Editing a minibinder against a Sel1 repeat protein

The target is a Sel1 repeat family protein from Hyphomicrobiales, possibly a single domain of it.

Target sequence: MLTGWIFLAVIAANLPAHADQLRDGLSAFKRHDYARAAALLRSPAENGDPRAQAVLCFMHTYGRGVPQNYREAASWCLRAANQGNSESQYMLGLLYNKGHGVPENFVEAHKWLNLAATRASGPKREFSYRIRDSVATKMSPAQLAKAQALAVAWRPVPELHGSDLMAGQCAANRKCLNR

Starting binder sequence: MSKKSKRFFAKLAELYRKSNAGDDDDDDDDDFDIDNPDDLVRRILNKNDPKLKSALFFELLFDDDDD

Backbone model:
């Protein structure tokens, strides 16, 4: 029968396998093995890992390892962006700027690009600021003020804060928020 | 500009050159300066080249400052 023994075995197997699967999926993605990355990262992304979600957003945006699908991309990017993942905030800003997978919205685009930039460094920050400023040229002063207020008020909401692996990493001072 | 930023934009310029090495229509902007990061970023983002954009965003996502 599947009693406490199976429960303990499932917990132990899931914890190491989940961490291994996430790591293997991210590694496959870096090696351009997109089909393998998509297969490995789907479960971690569904379970709330923002890095897996960001990679799925990228892959659906460009049809890498999965059919191109802006709605899927926007859905994954929104989840990861709401958790503070700056790569997803950047990509979500681009999706709003072009109306890809979401209705075009320069206020949201500016907000997300601003958030991505302030939580990043180096070329990602510089790139995000340049795009944010480009979006701003298409906005009224009222729209710009709204986008800035939304960015100031914005706070991350982790999906995995009850999980030991993610709660410790996301609650305190957080690399998983990509800052 | 930091060392990481310089390396990133150098990689970006290299990707751009490779993408356009066989380009038969090269009047995309005569004032373009591939060594100017603002020009390079604007050109890549405005170009309808999904393969180049995919390569750029791959580098951006994985050439993050550190983990």
């Amino acid at each position: 029968m599947l009693t406490g023994w199976i429960f303990l075995a499932v917990i132990a197997a899931n914890l190491p396998a989940h961490a291994d699967q996430l790591r293997d999926g991210l590694s496959a993605f870096k090696r351009h093995d997109y089909a393998r990355a998509a297969a490995l990262l789907r479960s971690p992304a569904e379970n709330g890992d923002p890095r897996a979600q960001a990679v799925l957003c990228f892959m659906h945006t460009y049809g890498r390892g999965v059919p191109q699908n802006y709605r899927e991309a926007a859905s994954w990017c929104l989840r990861a962006a709401n958790q503070g993942n700056s790569e997803s905030q950047y990509m979500l800003g681009l999706l709003y700027n072009k109306g890809h997978g979401v209705p075009e919205n320069f206020v949201e685009a500016h907000k997300w690009l601003n958030l991505a930039a302030t939580r990043a460094s180096g070329p990602k920050r510089e790139f995000s600021y340049r795009i944010r400023d480009s979006v701003a040229t298409k906005m009224s002063p009222a729209q710009l003020a709204k986008a800035q207020a939304l960015a100031v008020a914005w706070r991350p909401v982790p999906e995995l804060h009850g999980s030991d692996l993610m709660a410790g990493q996301c609650a305190a001072n957080r690399k998983c928020l990509n800052r | 500009m930091s060392k990481k930023s310089k390396r990133f934009f150098a990689k970006l310029a290299e990707l751009y050159r490779k993408s356009n090495a066989g380009d038969d229509d090269d009047d995309d902007d005569d004032d373009f300066d591939i060594d100017n990061p603002d020009d390079l970023v604007r050109r890549i983002l405005n170009k309808n080249d999904p393969k180049l954009k995919s390569a750029l965003f791959f580098e951006l996502l994985f050439d993050d400052d550190d983990d």

All structures here are computed, as is every verdict on whether an edit strengthens, weakens or maintains binding; nothing is measured.

Problem: The starting binder is the first baseline. Its Lys4, in helix 1, only grazes target Pro123. What does K4I do?

Solution: Predicted binding is essentially unchanged, so the baseline stays. Ile4 and binder Leu60 now rest against Pro123, while binder Leu45 loses target Ile131. The gains and the loss may cancel.

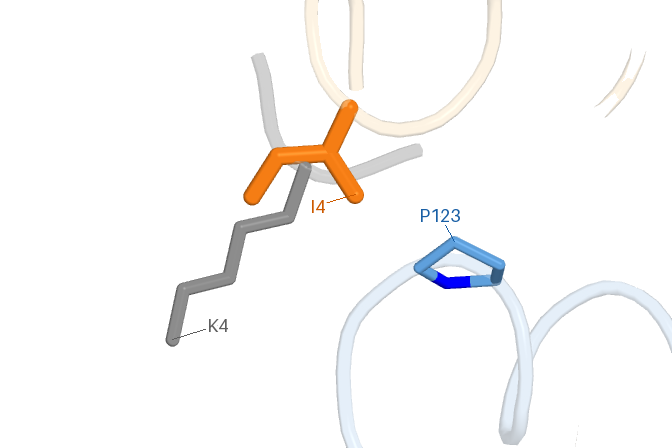
K4I beside target Pro123, with the old side chain in gray, the new one in orange and the target in blue. Only one of the repeated predictions is pictured each time, with dashes for its possible hydrogen bonds; the description keeps to bonds found in a majority of the models.

Problem: Binder Leu61, in helix 3, lies against target Glu87 and Met91. How does L61M fare?

Solution: This design is a better predicted binder and becomes the baseline. Met61 keeps Glu87 and trades Met91 for target Arg51 and Val55. Its unbranched, flexible chain probably fits this surface more easily. Elsewhere, binder Lys4, Phe9 and Val41 gain contacts with target Pro123, Glu126 and Arg130, respectively, while binder Phe57 leaves target Leu94 and Phe127.

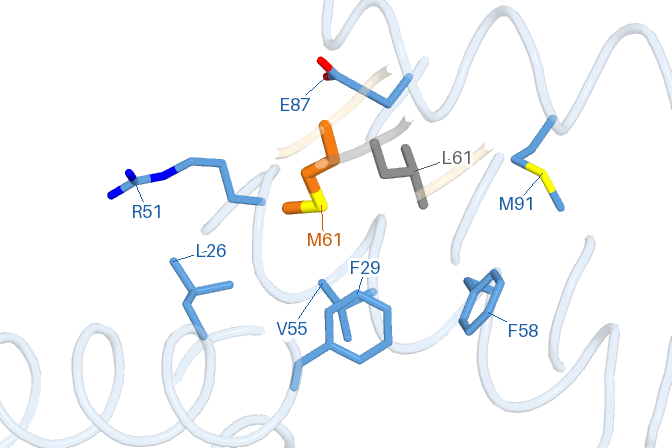
L61M among target Phe29, Arg51, Val55, Glu87 and Met91.

Problem: Met1, at the binder's N-terminus, brushes target Glu126 and Arg130. What follows from M1Y?

Solution: The result is a poorer predicted binder. Tyr1 only skims Glu126, and binder Met61 loses target Arg51. The ring finds no substantial contact, though that hardly explains the decline.

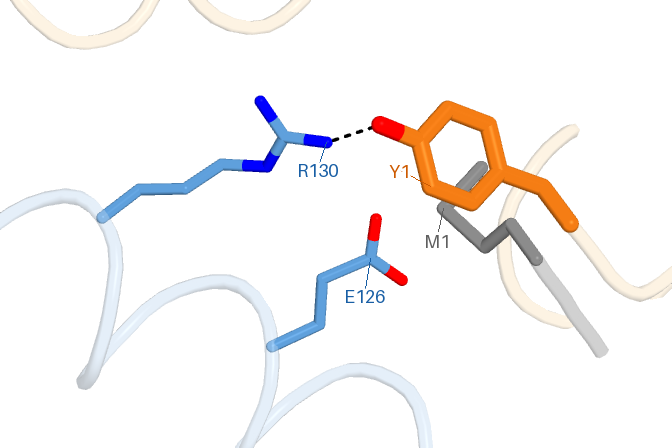
M1Y near target Glu126 and Arg130.

Problem: Binder Ser5, in helix 1, hydrogen-bonds to target Glu126. What happens with S5F?

Solution: Predicted binding is poorer. Phe5 meets target Pro123, Glu126 and Arg130, but cannot make the hydrogen bond. Binder Phe8 and Phe9 both lose target Phe127, and Phe9 also loses Glu126. The ring probably displaces its neighbours, at a cost that new contacts along helix 3 do not repay.

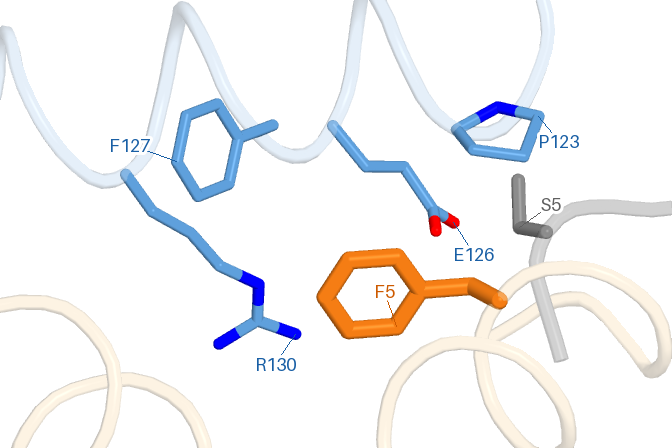
S5F with target Pro123, Glu126, Phe127 and Arg130.

Problem: In the baseline carrying L61M, binder Lys4 sits against target Pro123. What does K4I do in this setting?

Solution: This time the design is a poorer predicted binder. Ile4 touches Pro123 just as lysine does, so the contacts leave the drop unexplained. In neither background does a hydrophobic side chain here improve the prediction.

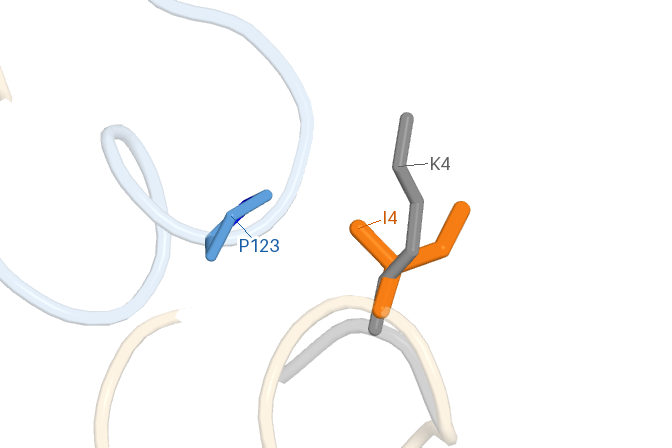
K4I next to target Pro123.

Problem: Binder Arg42, in helix 2, makes glancing contact with target Ser134. Where does R42F lead?

Solution: It gives a poorer predicted binder. Phe42 is equally marginal against Ser134. The contacts offer no clear cause, but an exposed site may suit a charged side chain better than an oily ring.

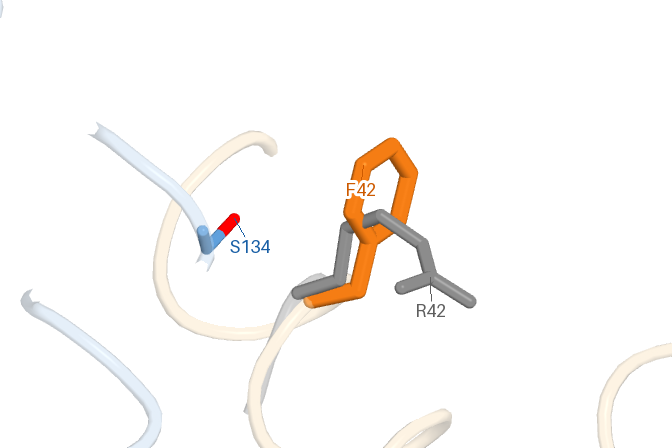
R42F near target Ser134.

Problem: Binder Phe8, in helix 1, leans on target Pro123 and Phe127. What is the effect of F8I?

Solution: Predicted binding is far poorer, and the binder can no longer be placed reliably. Aromatic rings stack well against proline and against each other, and the smaller, branched isoleucine probably cannot bridge these two residues.

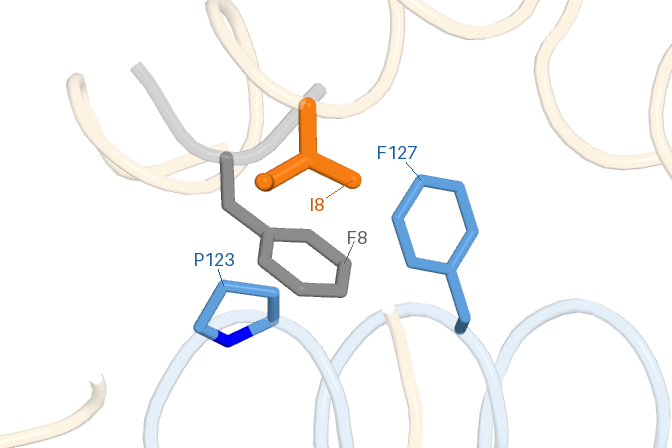
F8I with target Pro123 and Phe127.

Problem: Binder Leu45, in helix 2, covers target Ile131 and Ser134. How does L45N compare?

Solution: It is a poorer predicted binder than the baseline. Asn45 retains only Ile131, while binder Pro50 loses target Tyr62 and binder Met61 loses target Arg51. A polar amide is likely a weak substitute for leucine on this largely nonpolar patch.

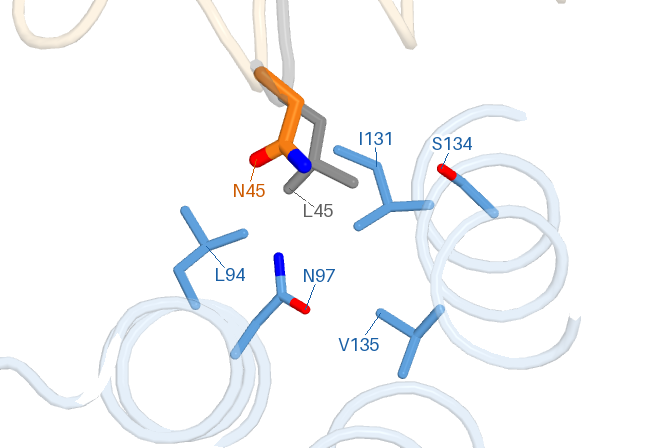
L45N with target Ile131, Ser134 and Val135.

Problem: Binder Leu56, in helix 3, contacts target Phe127. What comes of L56F?

Solution: Predicted binding gets poorer. Phe56 still meets Phe127, but the binder shifts. Helix 3 gains contacts with target Tyr62, Tyr90 and Pro123, while in helix 1 Phe9 loses target Glu126 and Arg130, and Leu12 loses target Phe127. The larger side chain seems to crowd the space around Phe127 and push helix 1 away.

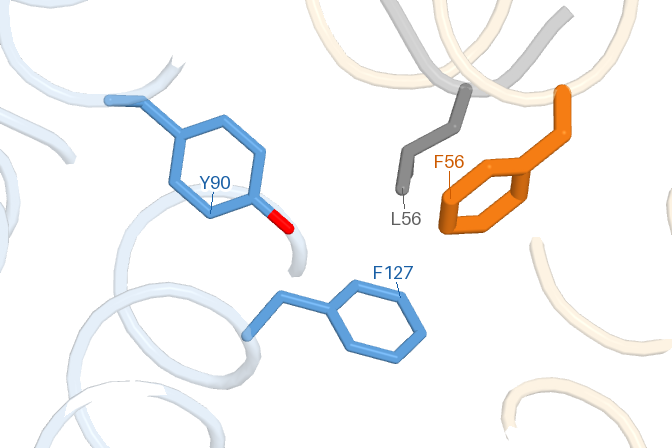
L56F beside target Tyr90 and Phe127.

Problem: Binder Asp38, in helix 2, forms a salt bridge with target Arg130. What does D38S do?

Solution: The design is a far poorer predicted binder, with no dependable model of the complex. Serine is polar but uncharged, so the lost charge pairing is the likely cause.

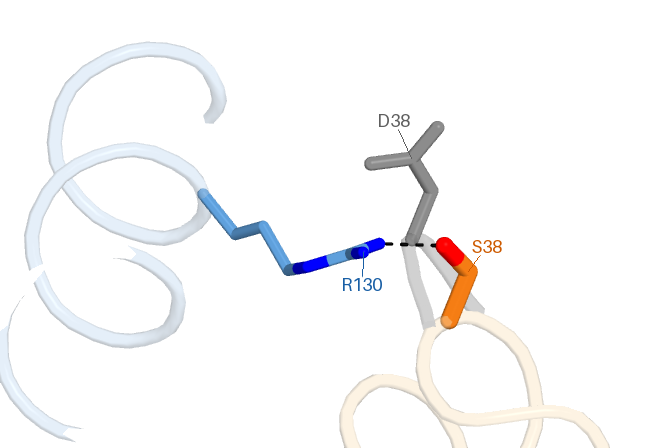
D38S with target Arg130.

Problem: Starting again from binder Asp38 paired with target Arg130, what about D38L?

Solution: Again predicted binding is far poorer and the binder's placement is uncertain. Leucine is close to aspartate in shape but has no charge. With both a polar and a nonpolar replacement faring badly, the negative charge appears to be what matters.

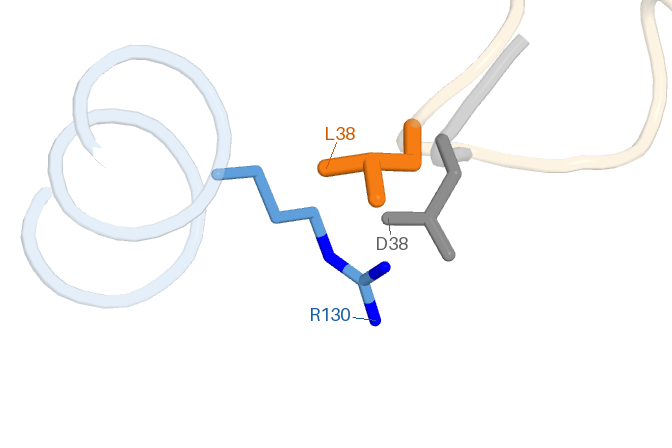
D38L, overlaid on the baseline's pose, with target Arg130.

Problem: Binder Phe57, in helix 3, nestles among target Phe29, Phe58, Glu87 and Met91. How does F57Y fare?

Solution: A poorer predicted binder results. Tyr57 hydrogen-bonds to the Glu87 backbone and trades Phe29 for target Tyr90, and binder Asp64 gains a salt bridge with target Lys30. However, binder Leu45, Pro50 and Phe58 lose target Ser134, Tyr62 and Tyr34, respectively. Accommodating the hydroxyl may disturb more packing than the new polar bonds are worth.

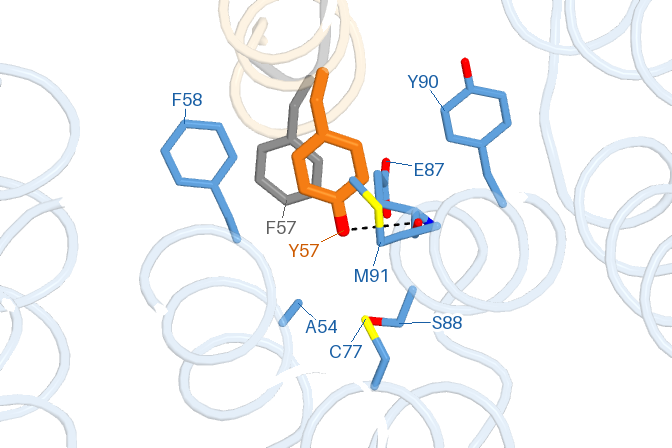
F57Y among target Phe58, Glu87, Tyr90 and Met91.

Problem: Binder Leu12, in helix 1, rests on target Phe127. What happens with L12W?

Solution: Predicted binding becomes far poorer, and no trustworthy arrangement of the pair emerges. Several binder side chains already converge on Phe127, so tryptophan is probably too bulky to join them.

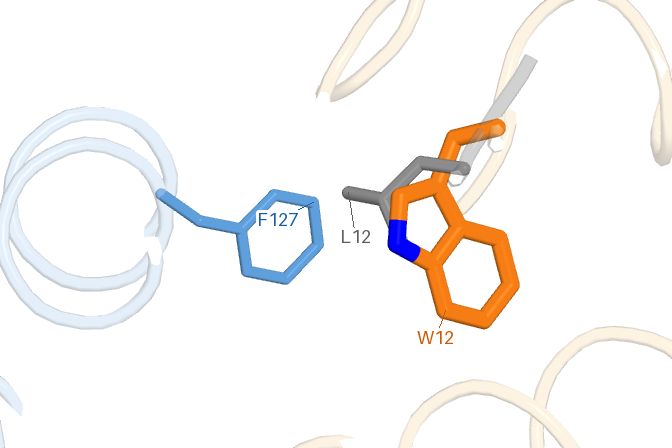
L12W beside target Phe127.

Problem: Binder Leu56 also lies against target Phe127. What is the effect of L56V?

Solution: The design is a far better predicted binder and takes over as the baseline. Val56 keeps the Phe127 contact, while binder Phe57 loses target Phe29 and binder Met61 loses target Arg51. The contacts alone do not explain the gain. Since phenylalanine here predicts worse and valine better, a smaller side chain plausibly relieves crowding.

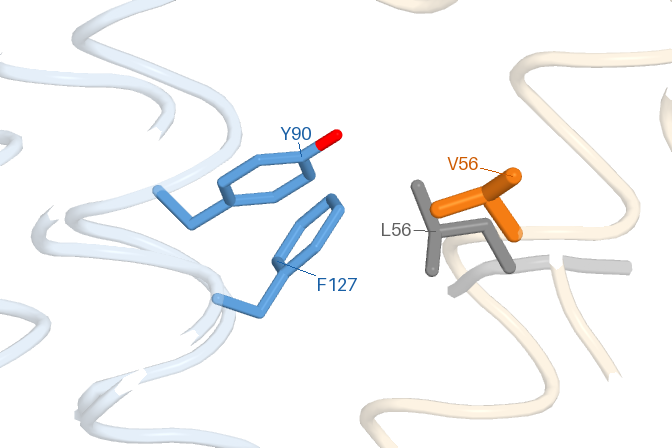
L56V beside target Tyr90 and Phe127.

Problem: The baseline now carries L56V/L61M. Its Val41, in helix 2, touches target Phe127, Arg130 and Ile131. What does V41A do?

Solution: A better predicted binder emerges and becomes the baseline. Ala41 keeps the same partners. Binder Phe8, Arg42 and Ile44 gain target Lys124, Ser134 and Phe127, respectively, while binder Met1 loses target Glu126. Alanine favors helices, and its methyl group may let helix 2 settle closer while still filling the space.

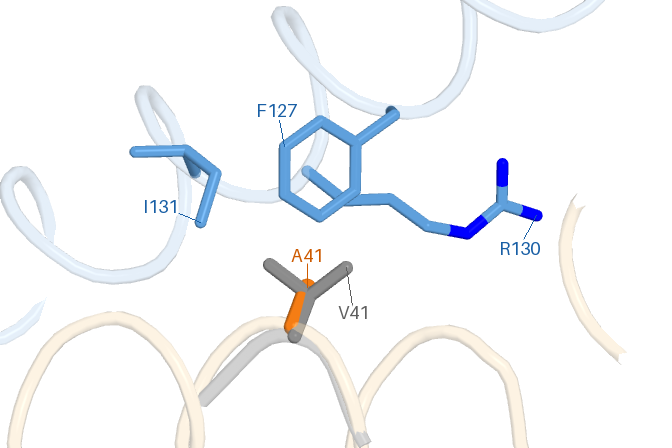
V41A with target Phe127, Arg130 and Ile131.

Problem: Binder Ala41 sits against target Phe127, Arg130 and Ile131. How does A41G compare?

Solution: It is a far poorer predicted binder, so alanine stays. Gly41 only brushes target Phe127, Ile131 and Ser134, while binder Arg42 loses Ser134 and binder Leu45 loses target Val135. Removing the methyl group probably leaves a gap, and glycine's flexibility may loosen the helix.

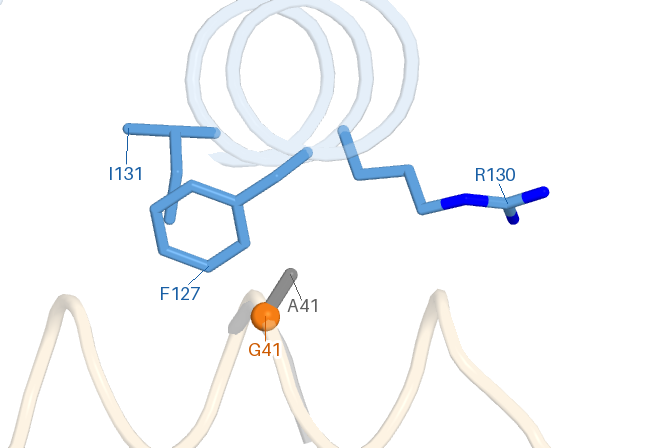
A41G with target Phe127, Arg130 and Ile131.

The best design overall carries V41A/L56V/L61M. It is a far better predicted binder than the start, and its interface is modelled with confidence.

Final binder sequence: MSKKSKRFFAKLAELYRKSNAGDDDDDDDDDFDIDNPDDLARRILNKNDPKLKSAVFFELMFDDDDD

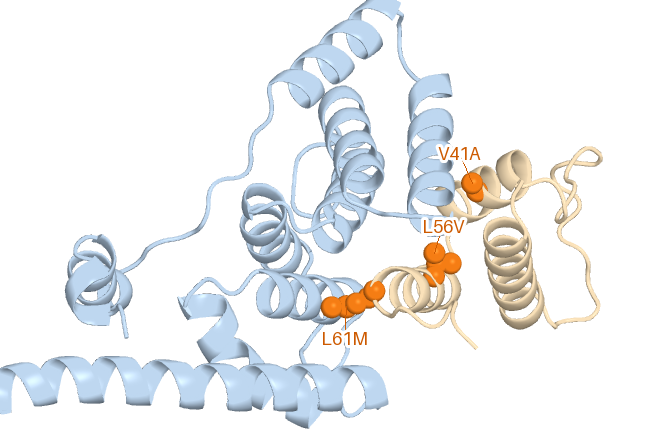
The final complex, with the target in pale blue, the binder in pale orange and the side chains of V41A/L56V/L61M as orange spheres.

The predictions favor a snug hydrophobic collar around target Phe127, formed by binder Phe8, Phe9, Leu12, Ala41, Ile44, Val56 and Leu60. Size matters in both directions: the preferred side chains are an aromatic ring at position 8, leucine over tryptophan at 12, alanine over valine or glycine at 41, and valine over leucine or phenylalanine at 56. Nearby, they favor nonpolar Leu45 against target Ile131, Ser134 and Val135.

They also favor keeping the polar partnerships beside this collar: negatively charged binder Asp38 with target Arg130, and small, hydrogen-bonding binder Ser5 with target Glu126.

On the neighbouring patch, the predictions prefer phenylalanine to tyrosine at binder position 57, against target Phe58, Glu87 and Met91, and flexible methionine at 61, against target Phe29, Val55 and Glu87. Binder Phe58 and Phe62 also cover target Phe29, though no edit tests them.

What the predictions disfavor is extra bulk around target Phe127, loss of the charge facing target Arg130, and aromatic or branched hydrophobic replacements at the peripheral binder positions 1, 4 and 42. For this target, a close fit appears to count for more than added contacts.